An arginine on an exposed helix is the first thing to look at on this target, an ABM domain-containing protein from Actinomycetota. Long, positively charged and ringed by binder side chains, it sits at the center of the site. The binder is an antibody Fv, with a heavy chain (HC) and a light chain (LC). Residues are numbered sequentially along each chain.

Target sequence: MPIARVMTREGDPQELERQYRVVAGRMNEQPLADGLVAHIALKRPNGIQVINVWESLEQSQAAFERPEFQEALREAGMSPSEIQPEDVEVMNVRTG

Starting binder: VH: QVQLQQWGAGLLKPSETLSLTCGVYGESISRHFWSWVRQPPGKRLEWIGEINPNVDNLYHPSLKSRVTISLDMSKNQFSLNLTSVTAADTAVYFCARLVYGGSPHFDPWGQGTLVTVSS VL: DIQMTQSPSFVSASVGDRVTITCRASQGISNQLAWYQQKPGKAPKLVIYAADKLQSGVPSRFSGSGSGTEFTLTISSLQPEDFATYYCQHHTYTASFGQGTKLEIK

The predicted pose of the binder on its target:
Amino acid sequence: MPIARVMTREGDPQELERQYRVVAGRMNEQPLADGLVAHIALKRPNGIQVINVWESLEQSQAAFERPEFQEALREAGMSPSEIQPEDVEVMNVRTG
Amino acid sequence: QVQLQQWGAGLLKPSETLSLTCGVYGESISRHFWSWVRQPPGKRLEWIGEINPNVDNLYHPSLKSRVTISLDMSKNQFSLNLTSVTAADTAVYFCARLVYGGSPHFDPWGQGTLVTVSS
Amino acid sequence: DIQMTQSPSFVSASVGDRVTITCRASQGISNQLAWYQQKPGKAPKLVIYAADKLQSGVPSRFSGSGSGTEFTLTISSLQPEDFATYYCQHHTYTASFGQGTKLEIK
Repeated sequence: MPIARVMTREGDPQELERQYRVVAGRMNEQPLADGLVAHIALKRPNGIQVINVWESLEQSQAAFERPEFQEALREAGMSPSEIQPEDVEVMNVRTG
Repeated sequence: QVQLQQWGAGLLKPSETLSLTCGVYGESISRHFWSWVRQPPGKRLEWIGEINPNVDNLYHPSLKSRVTISLDMSKNQFSLNLTSVTAADTAVYFCARLVYGGSPHFDPWGQGTLVTVSS
Repeated sequence: DIQMTQSPSFVSASVGDRVTITCRASQGISNQLAWYQQKPGKAPKLVIYAADKLQSGVPSRFSGSGSGTEFTLTISSLQPEDFATYYCQHHTYTASFGQGTKLEIK
């Protein structure tokens, strides 16, 4: 069952965008995680929102636990406790 | 091993547009961020900006109105355009790979291109 | 903007000497600092990143330390090829380089 993991972060958009660049840059050097269907990062007036669509919740959890991802969070100045994702069922994904 | 090679015209008159290209060899340009950095004669290195195919460009605020960094995925190249040049833009211009792991840093660098703007 | 200030601006030393170069950030930057070596007419070369991580292929006589606002680059026993200008660098919203420390033979 496809799942969307939605991470909404509020705060200074410039700083949150910097943190995103650190994590994205580090993870871009790695192979894509198994089961990742789509990655979307959105600018919002009061922060950022990241949406990852996964084939399964188990694959999403495994990706979060990867040492490389945990290290990227630390490099960005984030702690795992600052990431409070919302998991929602996916009705449809279409890409261009 | 990743290598960067850069090219473009090195002698300009005031008000012209500086245009440089950097070719990336040994990896896909999609794997990293890519930057232009310049060094005026006898002065410190000065970062110009960065590009990635999936993330917005970031430019030094003092140059933002005149600078464009562009990416050509099909040629595995990225480029620098700096408009309305003056003598203050005379410098050696380097392209560089921007690596975020550990701390954001530049490795490797292109060979450098001296750009001279006549007075 | 975060300003990077190096000291000293100039070091005169002999082969075999131990040399320490300091970089100060205008505000705390954790371990987010890199060091570069540049020889005349050449592009900079990465030596240290993340304050203390040695880049692959760089001799082990180079080491980095520091956190927060104060950082050092140490060369434990200078070799002839180490005479160059050294720059520290930080990147947050922009990248900032120190003004450089020129290391010359005595």

The arginine is target Arg21. In the starting model HC Glu50 forms a salt bridge with it, while HC Phe33, Val55, Leu58 and Tyr100 pack against it. HC Asp56 reaches target Lys43. Around target Asn28, the backbones of HC Ser30 and Arg31 make hydrogen bonds, and the backbone of HC Gly102 bonds to target Glu75. The light chain covers the other end of the site, with LC Thr92 and Tyr93 near target Gln14, Glu15 and Arg18.

Everything here, structures and outcomes alike, is a model's prediction; no experiment has tested it. Below, "the template" means the best design so far, and each variant is compared with it.

## HC Val55Phe

With HC Val55Phe, the binder is predicted to bind the target more tightly, so this substitution joins the template. Position 55 is in CDR-H2. The valine packs on target Arg21; the phenylalanine packs on target Tyr20 and Ala24 instead. A larger hydrophobic side chain probably covers more of the helix here. Elsewhere, LC Tyr93 gains a hydrogen bond to target Glu17, and HC Phe33 loses its packing on target Gly25.

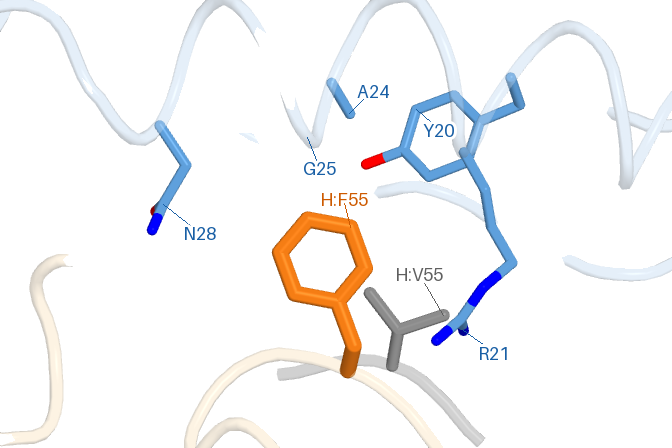
HC Val55Phe with target residues Tyr20, Arg21, Ala24, Gly25 and Asn28; the old side chain is gray, the new one orange and the target's residues blue. Only one of the repeated predictions is pictured each time, with dashes for its possible hydrogen bonds; the text counts only contacts that most of the models share.

## HC Asp56Glu

With HC Asp56Glu in place, the binder is predicted to match the template, which stays as it is. Also in CDR-H2, Asp56 forms salt bridges with target Arg21 and Lys43, and its backbone hydrogen-bonds to Arg21. Glutamate keeps the backbone bond and the Lys43 salt bridge, but not the one to Arg21. Both residues carry a negative charge, which is probably most of what this positively charged corner asks for.

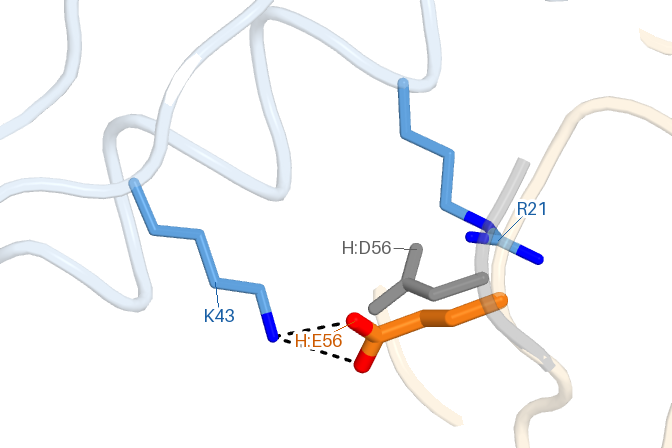
HC Asp56Glu with target residues Arg21 and Lys43.

## LC Tyr93Gln

Should LC Tyr93Gln be adopted, the model expects the target to be held about equally tightly; the template is unchanged. Tyr93, in CDR-L3, packs on target Gln14, Glu17 and Arg18 and hydrogen-bonds to Glu17. Glutamine gives all of that up for a side-chain hydrogen bond to the backbone of Gln14. One polar contact seems able to stand in for the ring's broader packing, though the contacts alone would not have made a tie obvious.

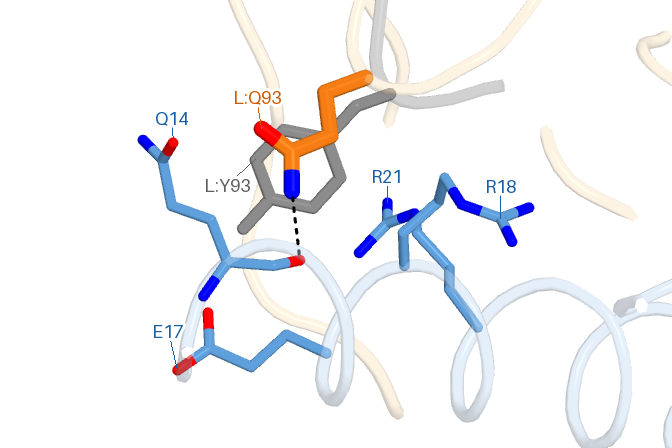
LC Tyr93Gln with target residues Gln14, Glu17, Arg18 and Arg21.

## HC Tyr100Lys

In the model, the HC Tyr100Lys variant engages the target far less strongly than the template does, and it is not carried forward. Tyr100 is in CDR-H3, where it packs on target Val22 and Gly25 while its backbone hydrogen-bonds to Glu29. With lysine, the prediction does not settle on a pose that can be trusted, so there are no new contacts to read. The likely reason is the loss of the aromatic ring, since a flexible charged chain is a poor substitute against valine and glycine.

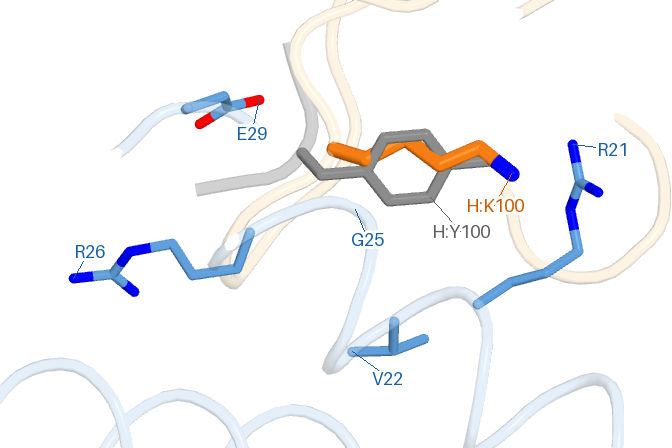
HC Tyr100Lys, laid onto the earlier design's pose, with target residues Arg21, Val22, Gly25, Arg26 and Glu29.

## HC Phe55Trp

HC Phe55Trp / the target: strongly unfavorable, by prediction. The template keeps its phenylalanine, which packs on target Tyr20 and Ala24. With tryptophan the model again finds no binding pose it is sure of. Both side chains are aromatic and largely hydrophobic, so size is the natural suspect: the larger double ring may simply not fit.

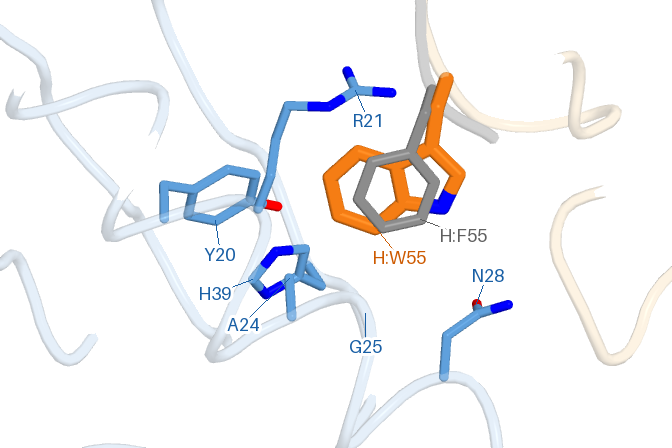
HC Phe55Trp with target residues Tyr20, Arg21, Ala24, Gly25, Asn28 and His39.

## HC Asn52Val

With HC Asn52Val, the binder is predicted to bind the target less tightly, and the template stands. Asn52, in CDR-H2, only grazes target Asn28, and valine does the same. The visible changes are elsewhere: HC Phe33 packs on target Gly25 rather than Arg21, and LC Tyr93 no longer packs on Arg18. Swapping a polar side chain for a hydrophobic one beside a polar asparagine may cost something, but the contacts at position 52 do not show it directly.

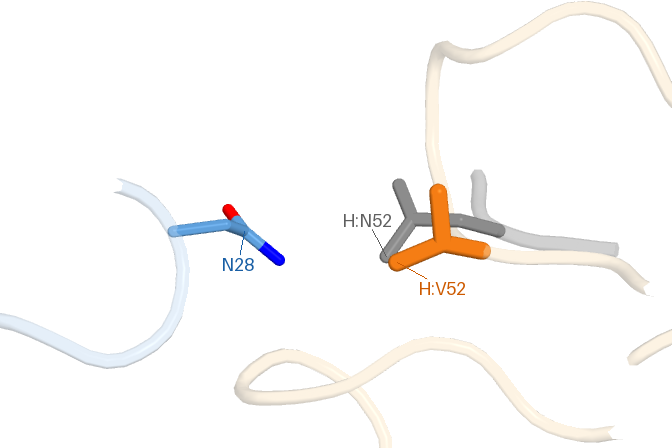
HC Asn52Val with target residue Asn28.

## HC Asn52Lys

With HC Asn52Lys in place, the binder is predicted to underperform the template by a wide margin, so Asn52 remains. This is the same lightly touching position, but here the model offers no reliable pose. Lysine is longer than asparagine and positively charged, and target Arg21 is nearby, so crowding or charge repulsion is a reasonable guess.

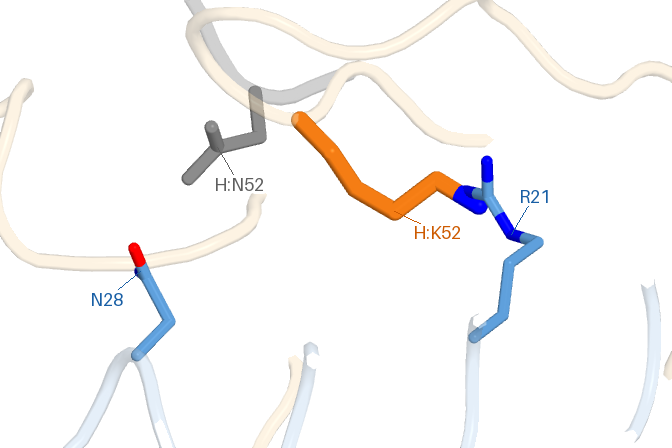
HC Asn52Lys, laid onto the earlier design's pose, with target residues Arg21 and Asn28.

## HC Phe55Ile

Should HC Phe55Ile be adopted, the model expects the target to be held about equally tightly. The template does not change. The phenylalanine's packing on target Tyr20 and Ala24 gives way to isoleucine packing on Arg21, and HC Phe33 picks up Gly25. An aromatic ring therefore seems unnecessary at position 55; a hydrophobic side chain somewhat larger than valine may be enough.

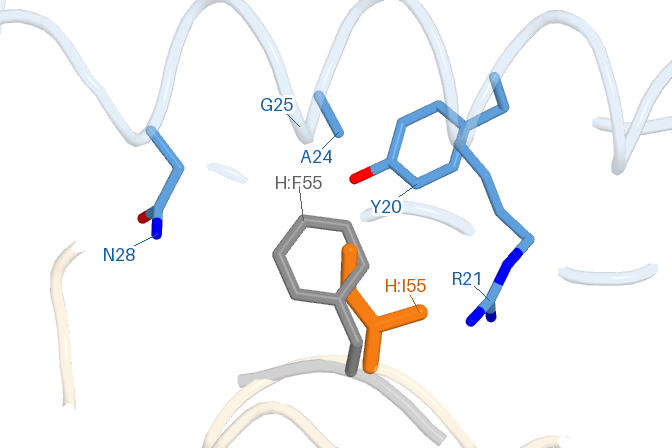
HC Phe55Ile with target residues Tyr20, Arg21, Ala24, Gly25 and Asn28.

## HC Gly101Lys

In the model, the HC Gly101Lys variant engages the target more strongly than the template does, and it becomes the new template. Gly101, in CDR-H3, contributes a backbone hydrogen bond to target Glu29, and lysine keeps it. The new side chain also packs on target Arg26, despite the two like charges sitting close together. The gain probably comes from the lysine's long carbon chain, which adds surface that glycine lacks. HC Tyr100 now packs on Arg26 too, while LC Thr92 loses its packing on Arg18.

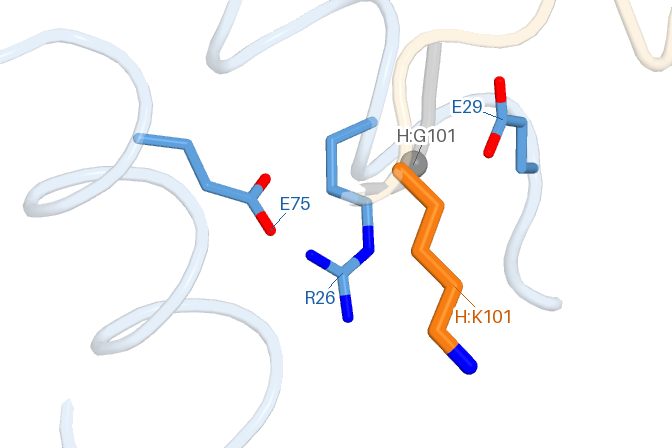
HC Gly101Lys with target residues Arg26, Glu29 and Glu75.

## HC Arg31Tyr

HC Arg31Tyr / the target: unfavorable, by prediction. The substitution is dropped. Arg31, in CDR-H1, packs on target Glu29 and makes a backbone hydrogen bond to Asn28. Tyrosine keeps the backbone bond but loses the packing. Perhaps a bulky, rigid ring suits this spot poorly. LC Thr92 regains its packing on Arg18, which evidently does not make up the difference.

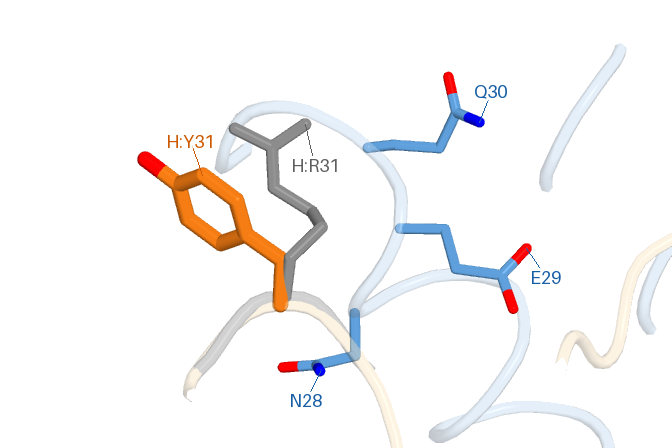
HC Arg31Tyr with target residues Asn28, Glu29 and Gln30.

## HC Gly102Ile

With HC Gly102Ile, the binder is predicted to bind the target far less tightly, and Gly102 stays. In the template this CDR-H3 glycine makes a backbone hydrogen bond to target Glu75. Isoleucine loses that bond and only brushes Arg26 and Glu75. A bulky hydrophobic side chain among charged residues is a likely culprit. Next door, HC Lys101 also moves out of close range of Arg26's charge.

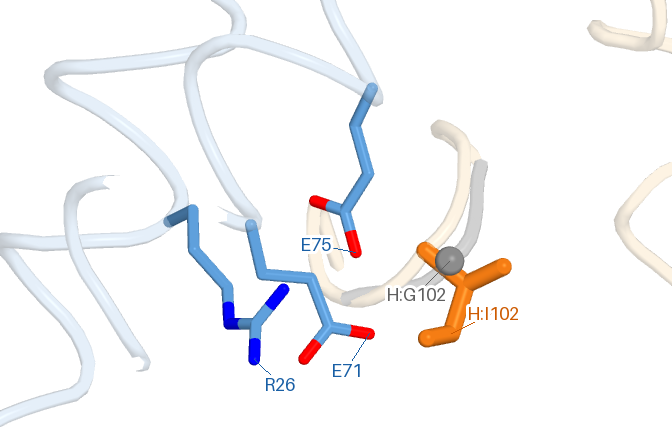
HC Gly102Ile with target residues Arg26, Glu71 and Glu75.

## LC Thr92Tyr

With LC Thr92Tyr in place, the binder is predicted to outperform the template, and the substitution is carried forward. Thr92, in CDR-L3, has only a backbone hydrogen bond to target Arg18 in the template. Tyrosine gives that up and packs on Arg18 instead. An aromatic ring against a positively charged arginine is usually a good match, and that may be the source of the gain. Other contacts shift as well: LC Tyr93 hydrogen-bonds to Glu15 rather than Glu17, and the HC Arg31 side chain now hydrogen-bonds to the backbone of Glu29.

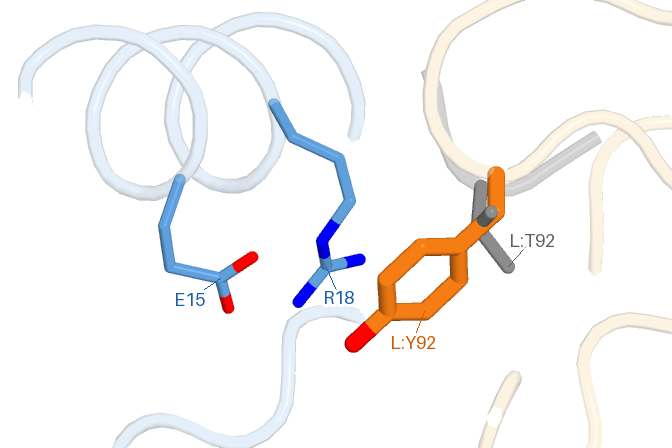
LC Thr92Tyr with target residues Glu15 and Arg18.

## LC Tyr92Phe

Should LC Tyr92Phe be adopted, the model expects the target to be held about equally tightly, so the template keeps tyrosine. Both residues pack on target Arg18. The only difference between them is a hydroxyl group, which suggests that the ring matters here and the hydroxyl does not. LC Tyr93 switches its hydrogen bond from Glu15 back to Glu17.

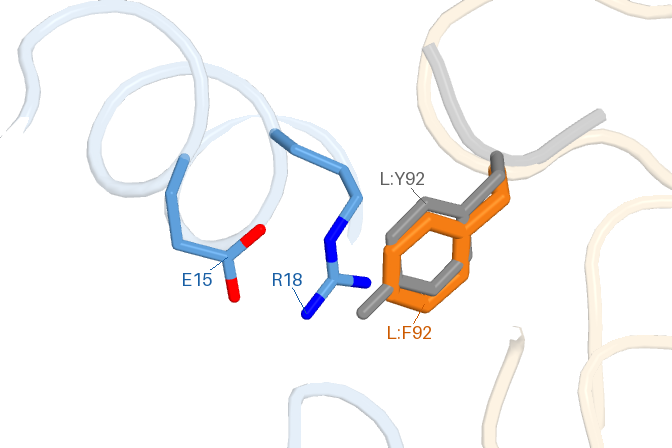
LC Tyr92Phe with target residues Glu15 and Arg18.

## HC Arg31Ser

In the model, the HC Arg31Ser variant engages the target about as strongly as the template does, and the template is unchanged. Serine keeps the backbone hydrogen bond to target Asn28 but loses the arginine side chain's bond to the backbone of Glu29. That side chain therefore seems to contribute little. It also suggests that the tyrosine's deficit at this position came from the ring rather than from the missing arginine, although the template differed at LC position 92 then.

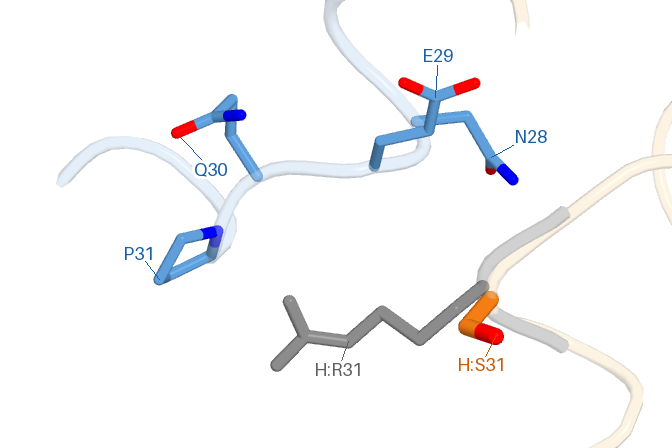
HC Arg31Ser with target residues Asn28, Glu29, Gln30 and Pro31.

## HC Leu98Val

HC Leu98Val / the target: no clear effect, by prediction. The template stays put. Leu98, at the start of CDR-H3, makes only marginal contact with target Glu29, and so does valine. Trading one hydrophobic side chain for a slightly smaller one this far from the target would not be expected to matter much. LC Tyr93 does shift its hydrogen bond from Glu15 to Glu17.

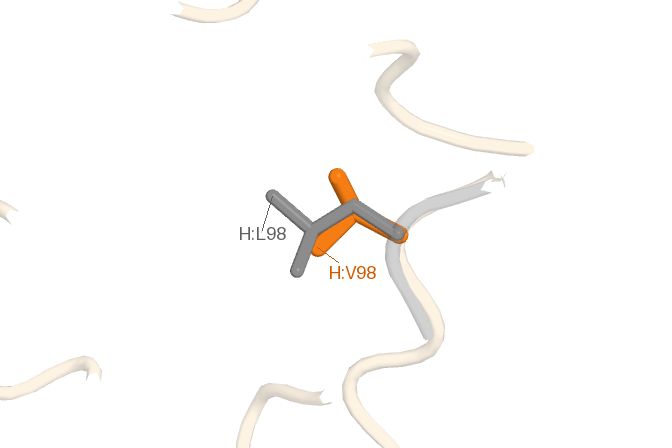
HC Leu98Val, with no target residue close enough to be drawn.

## HC Gly102His

With HC Gly102His, the binder is predicted to bind the target about as tightly as the template, which is retained. Histidine keeps the backbone hydrogen bond to target Glu75 and adds side-chain hydrogen bonds to Glu71 and Glu75. Those extra bonds bring no predicted gain, and the contacts don't say why. Compared with isoleucine, a polar side chain seems much easier to accommodate beside these glutamates.

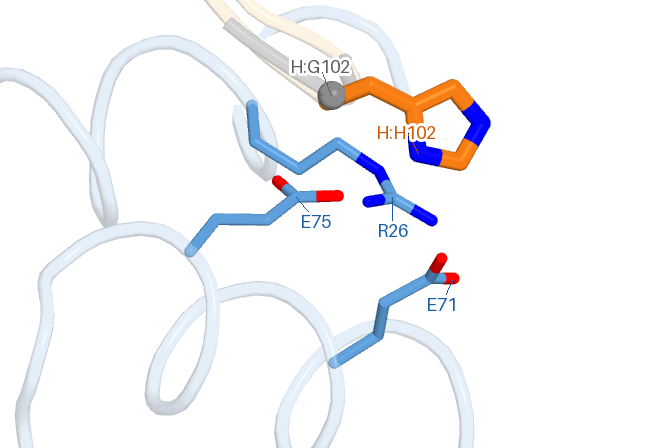
HC Gly102His with target residues Arg26, Glu71 and Glu75.

## The final design

The best design carries HC Val55Phe, HC Gly101Lys and LC Thr92Tyr, and is predicted to bind far better than the starting binder.

Final binder: VH: QVQLQQWGAGLLKPSETLSLTCGVYGESISRHFWSWVRQPPGKRLEWIGEINPNFDNLYHPSLKSRVTISLDMSKNQFSLNLTSVTAADTAVYFCARLVYKGSPHFDPWGQGTLVTVSS VL: DIQMTQSPSFVSASVGDRVTITCRASQGISNQLAWYQQKPGKAPKLVIYAADKLQSGVPSRFSGSGSGTEFTLTISSLQPEDFATYYCQHHYYTASFGQGTKLEIK

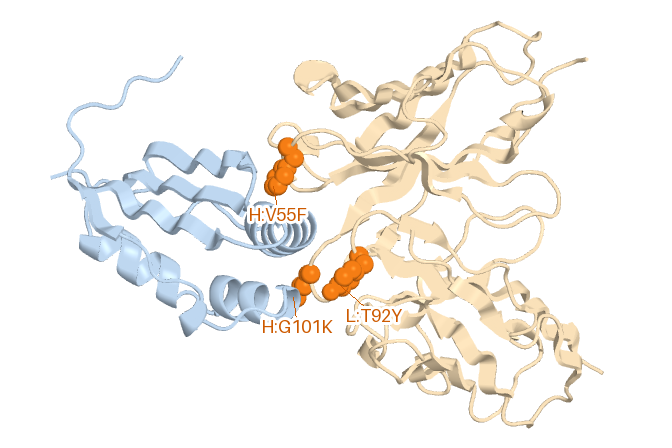
The whole final complex, with the target in pale blue, the binder in pale orange and the side chains that differ from the start as orange spheres.

## What this target wants from a binder

The predictions favor a binder built around target Arg21. HC Glu50 forms a salt bridge with it throughout the models that can be read, but was never varied, so its importance is an inference. At HC 56 a negative charge facing Arg21 and Lys43 works as either aspartate or glutamate.

At HC 55, choose a medium-sized hydrophobic residue: phenylalanine and isoleucine come out level, valine falls short of phenylalanine, and tryptophan fares much worse. At HC 100, keep the tyrosine, since lysine, the only alternative tried, is heavily penalized. At HC 101, lysine improves on glycine even with Arg26 close by, so like charges near each other are not an automatic veto.

At LC 92, an aromatic ring over Arg18 is favored, with or without a hydroxyl. LC 93 is more forgiving, accepting tyrosine or glutamine.

Avoid a hydrophobic, branched residue at HC 102; glycine and histidine both keep the backbone bond to Glu75. Leave HC Asn52 alone, since valine costs some predicted affinity and lysine a great deal, even though the asparagine itself hardly contacts the target. At HC 31, arginine and serine are equivalent, while tyrosine looks worse. HC 98 tolerates leucine or valine and is an unlikely place to find gains.